The target is a HAD family phosphatase from Lachnospiraceae.

Target sequence: MVTAVLFDMDGLMFDTEVLHYHGWKMAGKRQGFELPHDLLMRVKGSAKNIGNAMLSEAVEGFNPEVAREEKTQYVLDYIDKNGVPVKPGLEKLLQFLNERKIKCAVASSTKEELVKKFLEMTNLTKYFDTLVCGDRVTHGKPAPDIFLEAARMVGEDPTNCIVLEDSINGIQAGHAAGCHVIMVPDQIPATDELRAMTDRVIGRLDDLIDIFDEI

Starting binder sequence: QNIESQLSPKDRRAYRRLKRLAEDGQTEAAIAYARELQRKAEQGKYGDQLTIAAHNLKQQLPQ

Backbone model:
């Protein structure tokens, strides 16, 4: 039944949400703000305009556009020095999906330039049939558009697609798209609310291999 | 660059302790210590680079 798997990137494929988090904290401090942890968890995974609006609403006088540029540079500086930290089990899962002829796409709120850079640095580009990035869709996460577009680009019905996600906004988007949503927790725990929008919660990406035929 | 070379002497000592726990197979102790480092970093006792390194190491441990 499942014909495609749609991958979020940050905090799912790559252990990079912690980098974005510290980048935001640094950028907030440069403007004189201590950005609250819970706020940053709610912004996680959202489209740029949605996240910026959340930040501006929550923190009066904060400039999210400037902060986002500084946060992105913080992430790039880290990656250039240290490489991209890959989540455990990613390539094993991609090899399994490739052998089963399952289509694979990246669906990330992050700019295409950064998505391509991470995939090239880790030699994982070859596993993905398409990339759908935040700068390519009208309505970003939590709207379903990015996952609907990813399904369309690989030629599959969204109801036969698995979405792999770690974020509130991404899980909401996958659920709204009518996909099978599987949460792989990173920084956000699997609350009852999030579980209600998912088929399964798994601890590692390659745990999907064992349950794939049950989805 | 090596992540250890980027840490302050204090933070490097903490990271090396975490690494030793992990390498010795003391998985639960390593996880607990990584959480302690993160908590202390929120109190300003450790830098961002240590919390990132500790998080990355913790993610690689058996769950």
């Amino acid at each position: 039944m499942v014909t495609a798997v749609l991958f979020d990137m940050d905090g799912l494929m790559f252990d990079t949400e912690v980098l974005h988090y510290h980048g935001w904290k640094m950028a907030g401090k440069r403007q004189g703000f201590e950005l609250p942890h819970d706020l940053l968890m709610r912004v996680k995974g959202s489209a740029k305009n949605i996240g910026n609006a959340m930040l501006s609403e929550a923190v009066e006088g904060f400039n999210p556009e400037v902060a986002r540029e500084e946060k992105t540079q913080y992430v790039l500086d880290y990656i250039d020095k240290n490489g991209v930290p890959v989540k455990p089990g990613l390539e094993k899962l991609l090899q399994f999906l490739n052998e089963r002829k399952i289509k694979c796409a990246v669906a990330s709120s992050t700019k295409e330039e950064l998505v391509k850079k991470f995939l090239e640095m880790t030699n994982l580009t070859k596993y993905f049939d398409t990339l759908v990035c935040g700068d390519r869709v009208t309505h970003g996460k939590p709207a379903p558009d990015i996952f609907l577009e990813a399904a369309r680009m690989v030629g599959e019905d969204p109801t036969n697609c698995i979405v792999l996600e770690d974020s509130i906004n991404g899980i909401q988007a996958g659920h709204a798209a009518g996909c099978h949503v599987i949460m792989v927790p990173d920084q956000i725990p699997a609350t009852d609310e999030l579980r209600a929008m998912t088929d399964r919660v798994i601890g590692r990406l390659d745990d999907l291999i064992d349950i794939f035929d049950e989805i | 660059q090596n992540i250890e070379s980027q840490l302050s002497p204090k933070d490097r000592r903490a990271y090396r302790r975490l690494k030793r726990l992990a390498e010795d197979g003391q998985t639960e102790a390593a996880i607990a210590y990584a959480r302690e480092l993160q908590r202390k970093a929120e109190q300003g006792k450790y830098g961002d680079q240590l919390t990132i390194a500790a998080h990355n190491l913790k993610q690689q441990l058996p769950q």

All structures and binding effects described here were predicted by computation, and none was measured.

The first candidate carried I52L and H55L in the binder's third helix, and it ranked worse than the starting design. Neither sequence could be placed reliably on the target, so there were no contacts to explain the difference. The starting design remained the template, the best design so far and the basis for further substitutions.

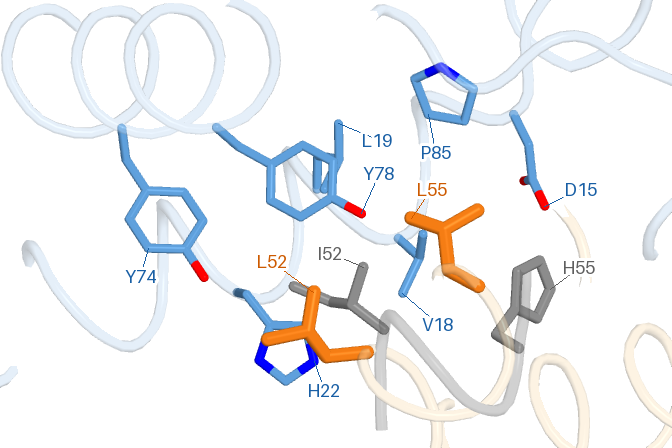
I52L and H55L near target D15, V18, L19, H22 and Y78, with old side chains in gray, new ones in orange and target residues in blue. Dashes in these pictures mark polar contacts in a single prediction; a bond that most other predictions lack is treated as absent in the text.

T51S and Q60H, also in helix 3, together made predicted binding far stronger. The binder now adopted a well-defined position on the target. Its S51 hydrogen-bonded to target H22 and lay against it, while its H60 rested on target P88. A flat imidazole can pair well with a proline ring, although the gain could not be assigned to either substitution alone. This candidate became the template.

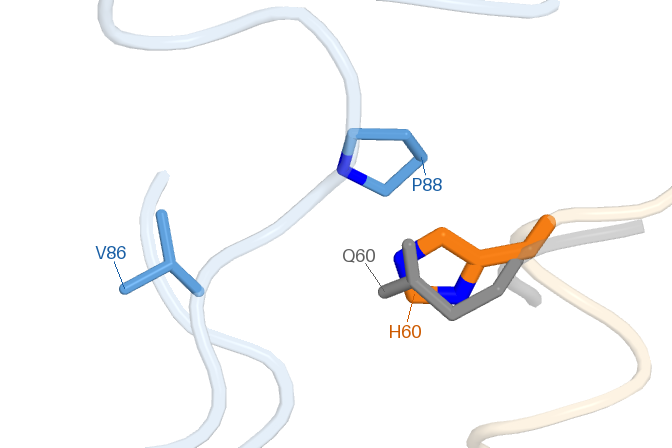
Q60H beside target V86 and P88.

A candidate combining N2H, Q6L, E42D and H60I ranked far worse, and its placement on the target became uncertain. In the template, N2 of the binder's opening loop had no lasting contact, but Q6 lay against target K81 and hydrogen-bonded to target N82. E42, in binder helix 2, formed a salt bridge with target K25 and both packed against and hydrogen-bonded to target Y21. Leucine cannot make the glutamine's hydrogen bond, aspartate has less reach than glutamate, and isoleucine removed the ring that had met target P88. Any of these might have contributed, and all four substitutions were discarded.

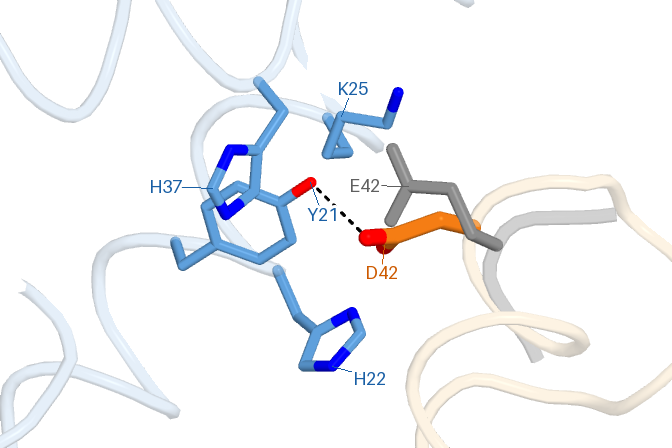
E42D with target Y21, H22, K25 and H37.

Q59R alone, in helix 3, was expected to hurt binding. The glutamine had hydrogen-bonded to target K87. The arginine formed salt bridges with target D15 and D186, but also brought its positive charge close to that lysine. Elsewhere, binder Q1, H55 and N56 gained contacts, while binder D48 lost its hydrogen bond to target H22, S51 its packing on the same residue, and I52 its packing on target V18. Charge repulsion and this loosening further along the helix may have outweighed the salt bridges. The template kept Q59.

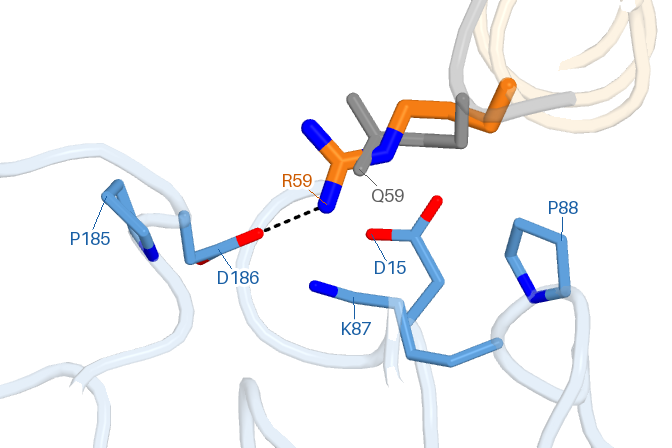
Q59R among target D15, K87, P88 and D186.

Predicted binding was also weaker with H55Y and Q59N. Binder H55 had hydrogen-bonded to both target D15 and D186 while lying against V18 and D186. The tyrosine touched all three and target Q187, but kept only the hydrogen bond to D186. The shorter N59 bonded to target D15 in place of K87. Binder H60 gained a hydrogen bond to the backbone of target V86, and binder I3 lost contact with target N82. These exchanges did not clearly explain the decline, and neither substitution was kept.

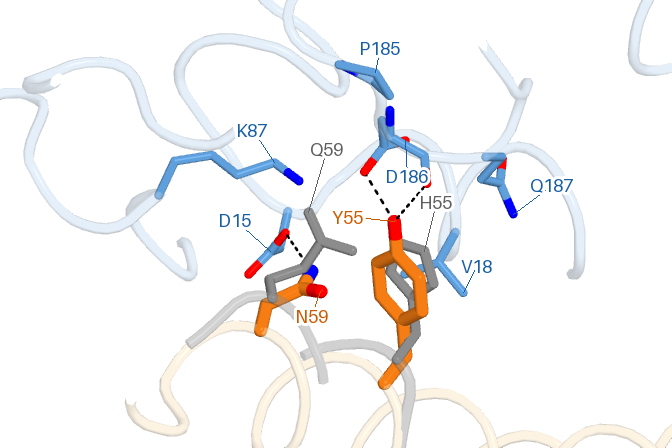
H55Y and Q59N near target D15, V18, K87, D186 and Q187.

With N56L, in helix 3, the design ranked better. The asparagine had only grazed target D15, V18, Y78 and P85, whereas the leucine settled against D15 and P85. A nonpolar side chain probably suited this site because it could be buried without leaving an amide short of hydrogen-bond partners. The gain came even though binder S51 lost its packing on target H22 and binder H55 gave up target D186 for closer contact with D15. L56 was carried into the new template.

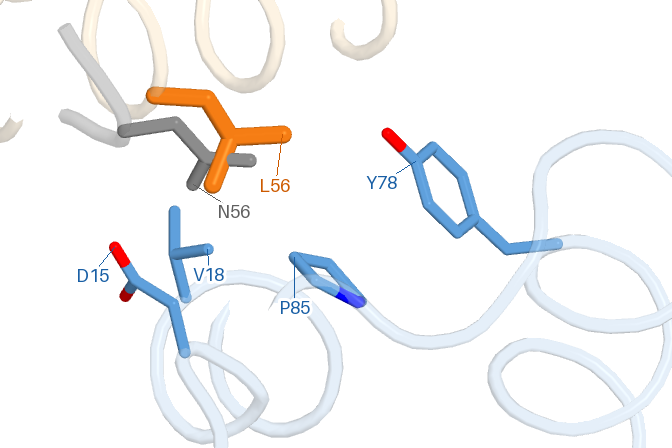
N56L with target D15, V18, Y78 and P85.

N2R, in the opening loop, left predicted binding about the same. In this template the asparagine hydrogen-bonded to the backbone of target K81, and the arginine did likewise. The added length and charge found no new partner, and N2 was retained.

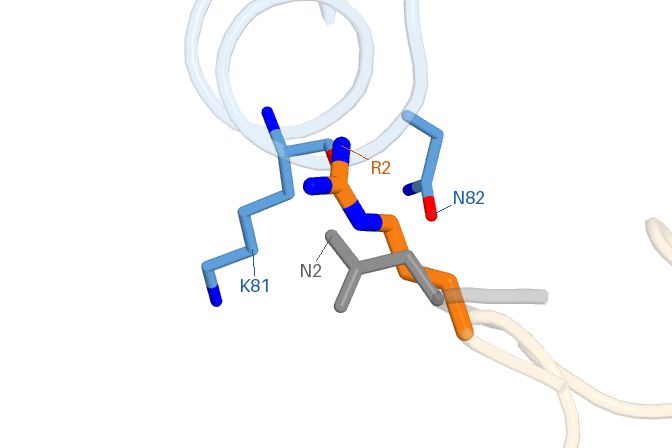
N2R beside target K81 and N82.

The L56Y candidate ranked about level with the template. Tyrosine kept the leucine's packing on target D15 and P85, extended it to V18, L19 and Y78, and hydrogen-bonded to the backbone of D15. Meanwhile, binder H60 lost contact with target P88. The site evidently had room for an aromatic ring, but the loss nearby may have offset the wider contact. The template kept leucine.

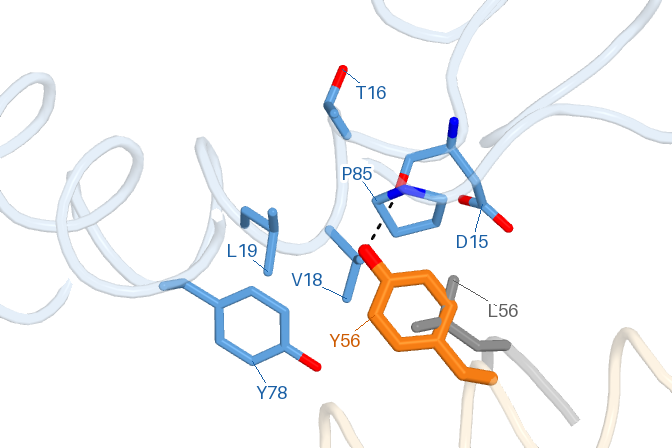
L56Y among target D15, V18, L19, Y78 and P85.

H55T was expected to hurt binding. The histidine had hydrogen-bonded to target D15 and packed against both D15 and V18, while threonine reached only V18. Binder S51 regained its packing on target H22, but that did not compensate. This single substitution suggested that position 55 benefited from a polar side chain long enough to engage the aspartate, and H55 stayed.

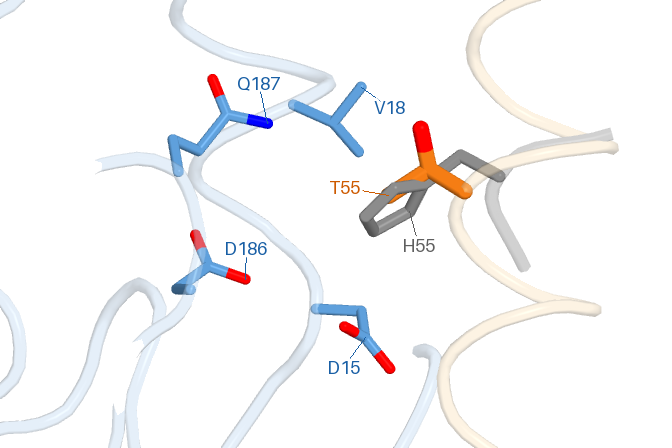
H55T near target D15, V18 and D186.

A candidate with Q38M, Q43E, S51H and Q59R ranked better. Positions 38 and 43, in binder helix 2, made no persistent target contact before or after. H51 preserved the serine's hydrogen bond to target H22 and added packing against it. Q59 had made only glancing contacts in this template, whereas R59 formed salt bridges with target D15 and D186 and lay against K87 and P88, still close to the lysine's positive charge.

Q59R had ranked worse on its own in an earlier template, where contacts around target H22 were lost. Here L56 and H51 may have held the helix well enough to accommodate it, although no candidate separated the four contributions. All four substitutions entered the template.

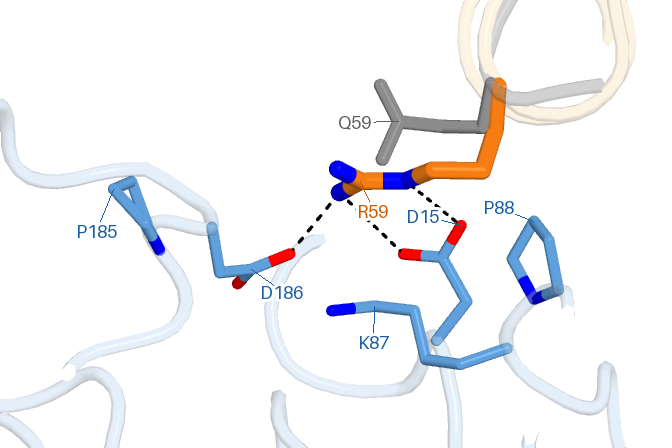
Q59R with target D15, K87, P88 and D186.

N2R paired with K40E made no appreciable difference to predicted binding. R2 hydrogen-bonded to the backbone of target K81, a contact that N2 lacked in this template. Position 40, in helix 2, had no stable target contact with either charge. Binder R59 gained packing on target D15, while binder H60 lost the hydrogen bond it now made to the backbone of target V86. The template was unchanged.

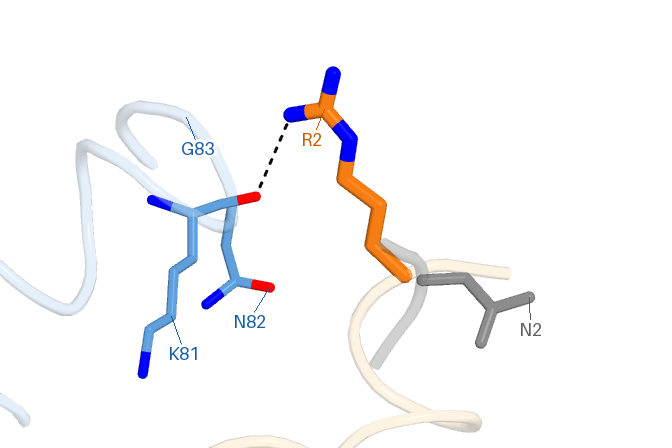
N2R near target K81, N82 and G83.

Combining N2R with S8T, both in the opening loop, also gave about the same rank. R2 again reached the backbone of target K81 and R59 again packed on target D15, while neither serine nor threonine at position 8 engaged the target consistently. The extra loop hydrogen bond appeared to be worth little, perhaps because water could satisfy the same groups. Neither substitution was adopted.

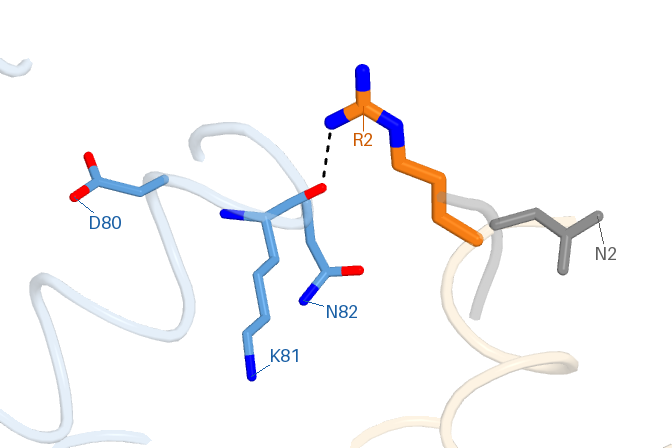
N2R alongside target D80, K81 and N82.

H51F and H60N together weakened predicted binding. Phenylalanine packed against target V18 and H22 but could not make the histidine's hydrogen bond to H22. N60 only brushed target P88 and no longer bonded to the backbone of V86. Each binder histidine had supplied both a ring surface and a polar contact, and losing that combination at either site could have caused the decline. Both histidines were retained.

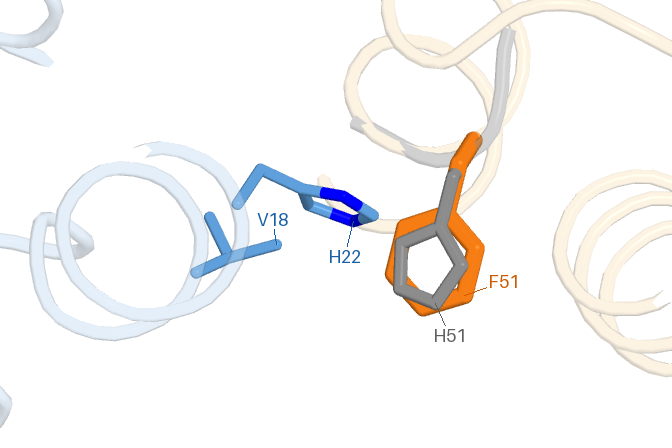
H51F beside target V18 and H22.

The candidate with Q6N and R59Y ranked far worse. N6 kept the loop's hydrogen bond to target N82 and added one to K81. Y59 bonded to the backbone of target P185, but gave up the salt bridges to D15 and D186 and the packing on K87 and P88. Binder H60 also lost its bond to target V86. The contacts pointed to position 59 as the likelier cause, though the substitutions were not tried separately. Both were set aside.

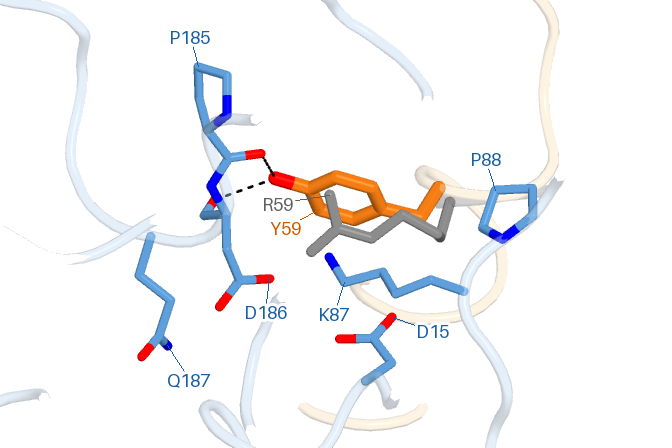
R59Y among target D15, K87, P88, P185 and D186.

With D48L and L56H, both in helix 3, predicted binding was far weaker and the binder no longer had a dependable placement. Binder D48 had lain against target H22 and hydrogen-bonded to it, a bond that leucine cannot form. Histidine at 56 put a more polar ring where leucine had met target D15 and P85. Size alone was an unlikely problem there, since tyrosine had been tolerated. Either substitution could have been responsible, and the template stood.

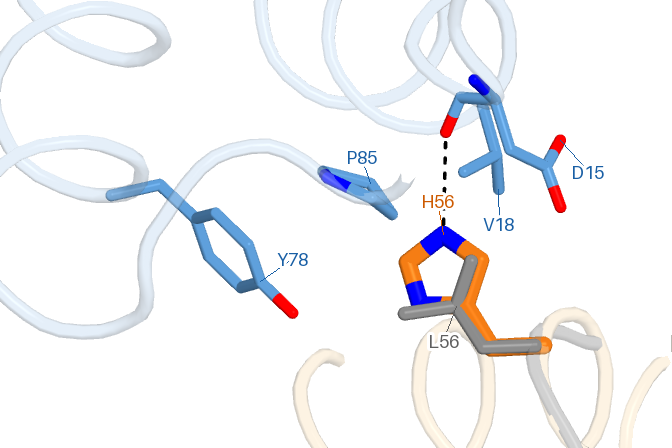
L56H with target D15, V18, Y78 and P85.

L56R with R59Q was expected to hurt binding greatly. R56 touched target P85 but lost the leucine's contact with D15, forming no salt bridge to it. Q59 hydrogen-bonded to target K87 and lay against P88, without the arginine's salt bridges. Contacts shifted elsewhere too: binder Q6, E42 and D48 gained contacts with target K81, H37 and Y74, respectively, while binder E42 lost its bond to target Y21, H55 its packing on D15, and H60 its bond to V86. Moving the positive charge one helical turn apparently failed to preserve its role, and the pair was not kept.

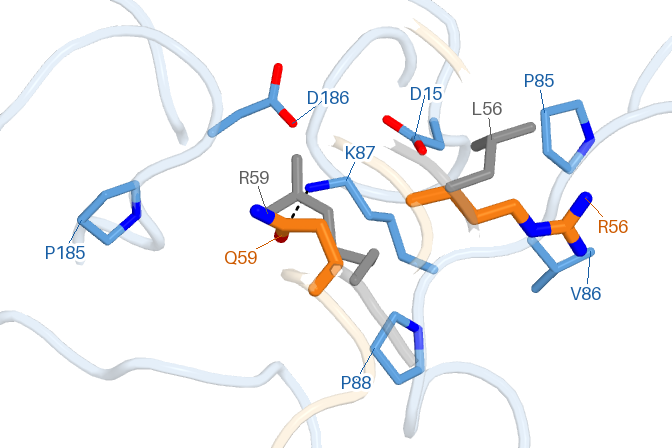
R59Q and L56R near target D15, P85, K87, P88 and D186.

The best design overall was therefore the template carrying Q38M, Q43E, T51H, N56L, Q59R and Q60H relative to the start. It ranked far better than the starting design and had a confidently predicted interface.

Final binder sequence: QNIESQLSPKDRRAYRRLKRLAEDGQTEAAIAYARELMRKAEEGKYGDQLHIAAHLLKRHLPQ

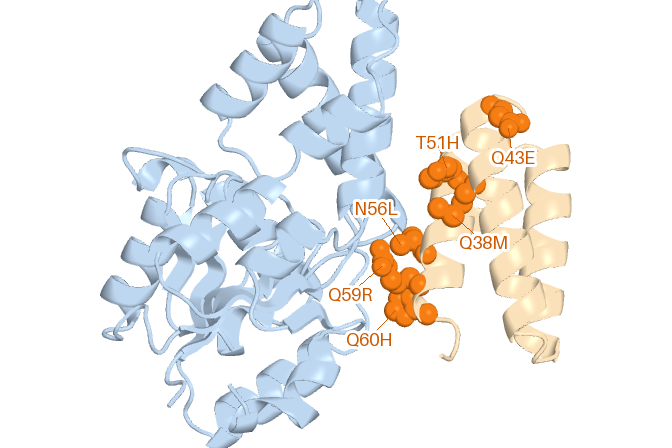
The whole final complex, with the target in pale blue, the binder in pale orange and the side chains that differ from the start as orange spheres.

For this target, the predictions favored an interface carried mainly by binder helix 3. At one end, D48 and H51 both packed against target H22 and hydrogen-bonded to it. In the middle, nonpolar I52 covered target V18, L19, H22 and Y78, while H55 bonded to target D15 and lay against V18. Position 56 favored leucine against target D15 and P85, with tyrosine about equal. At the other end, R59 bridged target D15 and D186, though it was favored only alongside other substitutions, and H60 joined target P88 and the backbone of V86. Outside this helix, E42 met target Y21 and K25, and Q6 bonded to target N82.

The predictions argued against shortening H55 to threonine or returning position 56 to asparagine. Less directly, because the substitutions came in groups, they disfavored removing hydrogen-bonding groups at 48 and 51, replacing H60 or an established R59, shortening E42, and placing histidine or arginine at 56. Substitutions at 2, 8 and 40 offered no predicted gain, and additional contacts were no guarantee of a better rank when others were lost along the helix.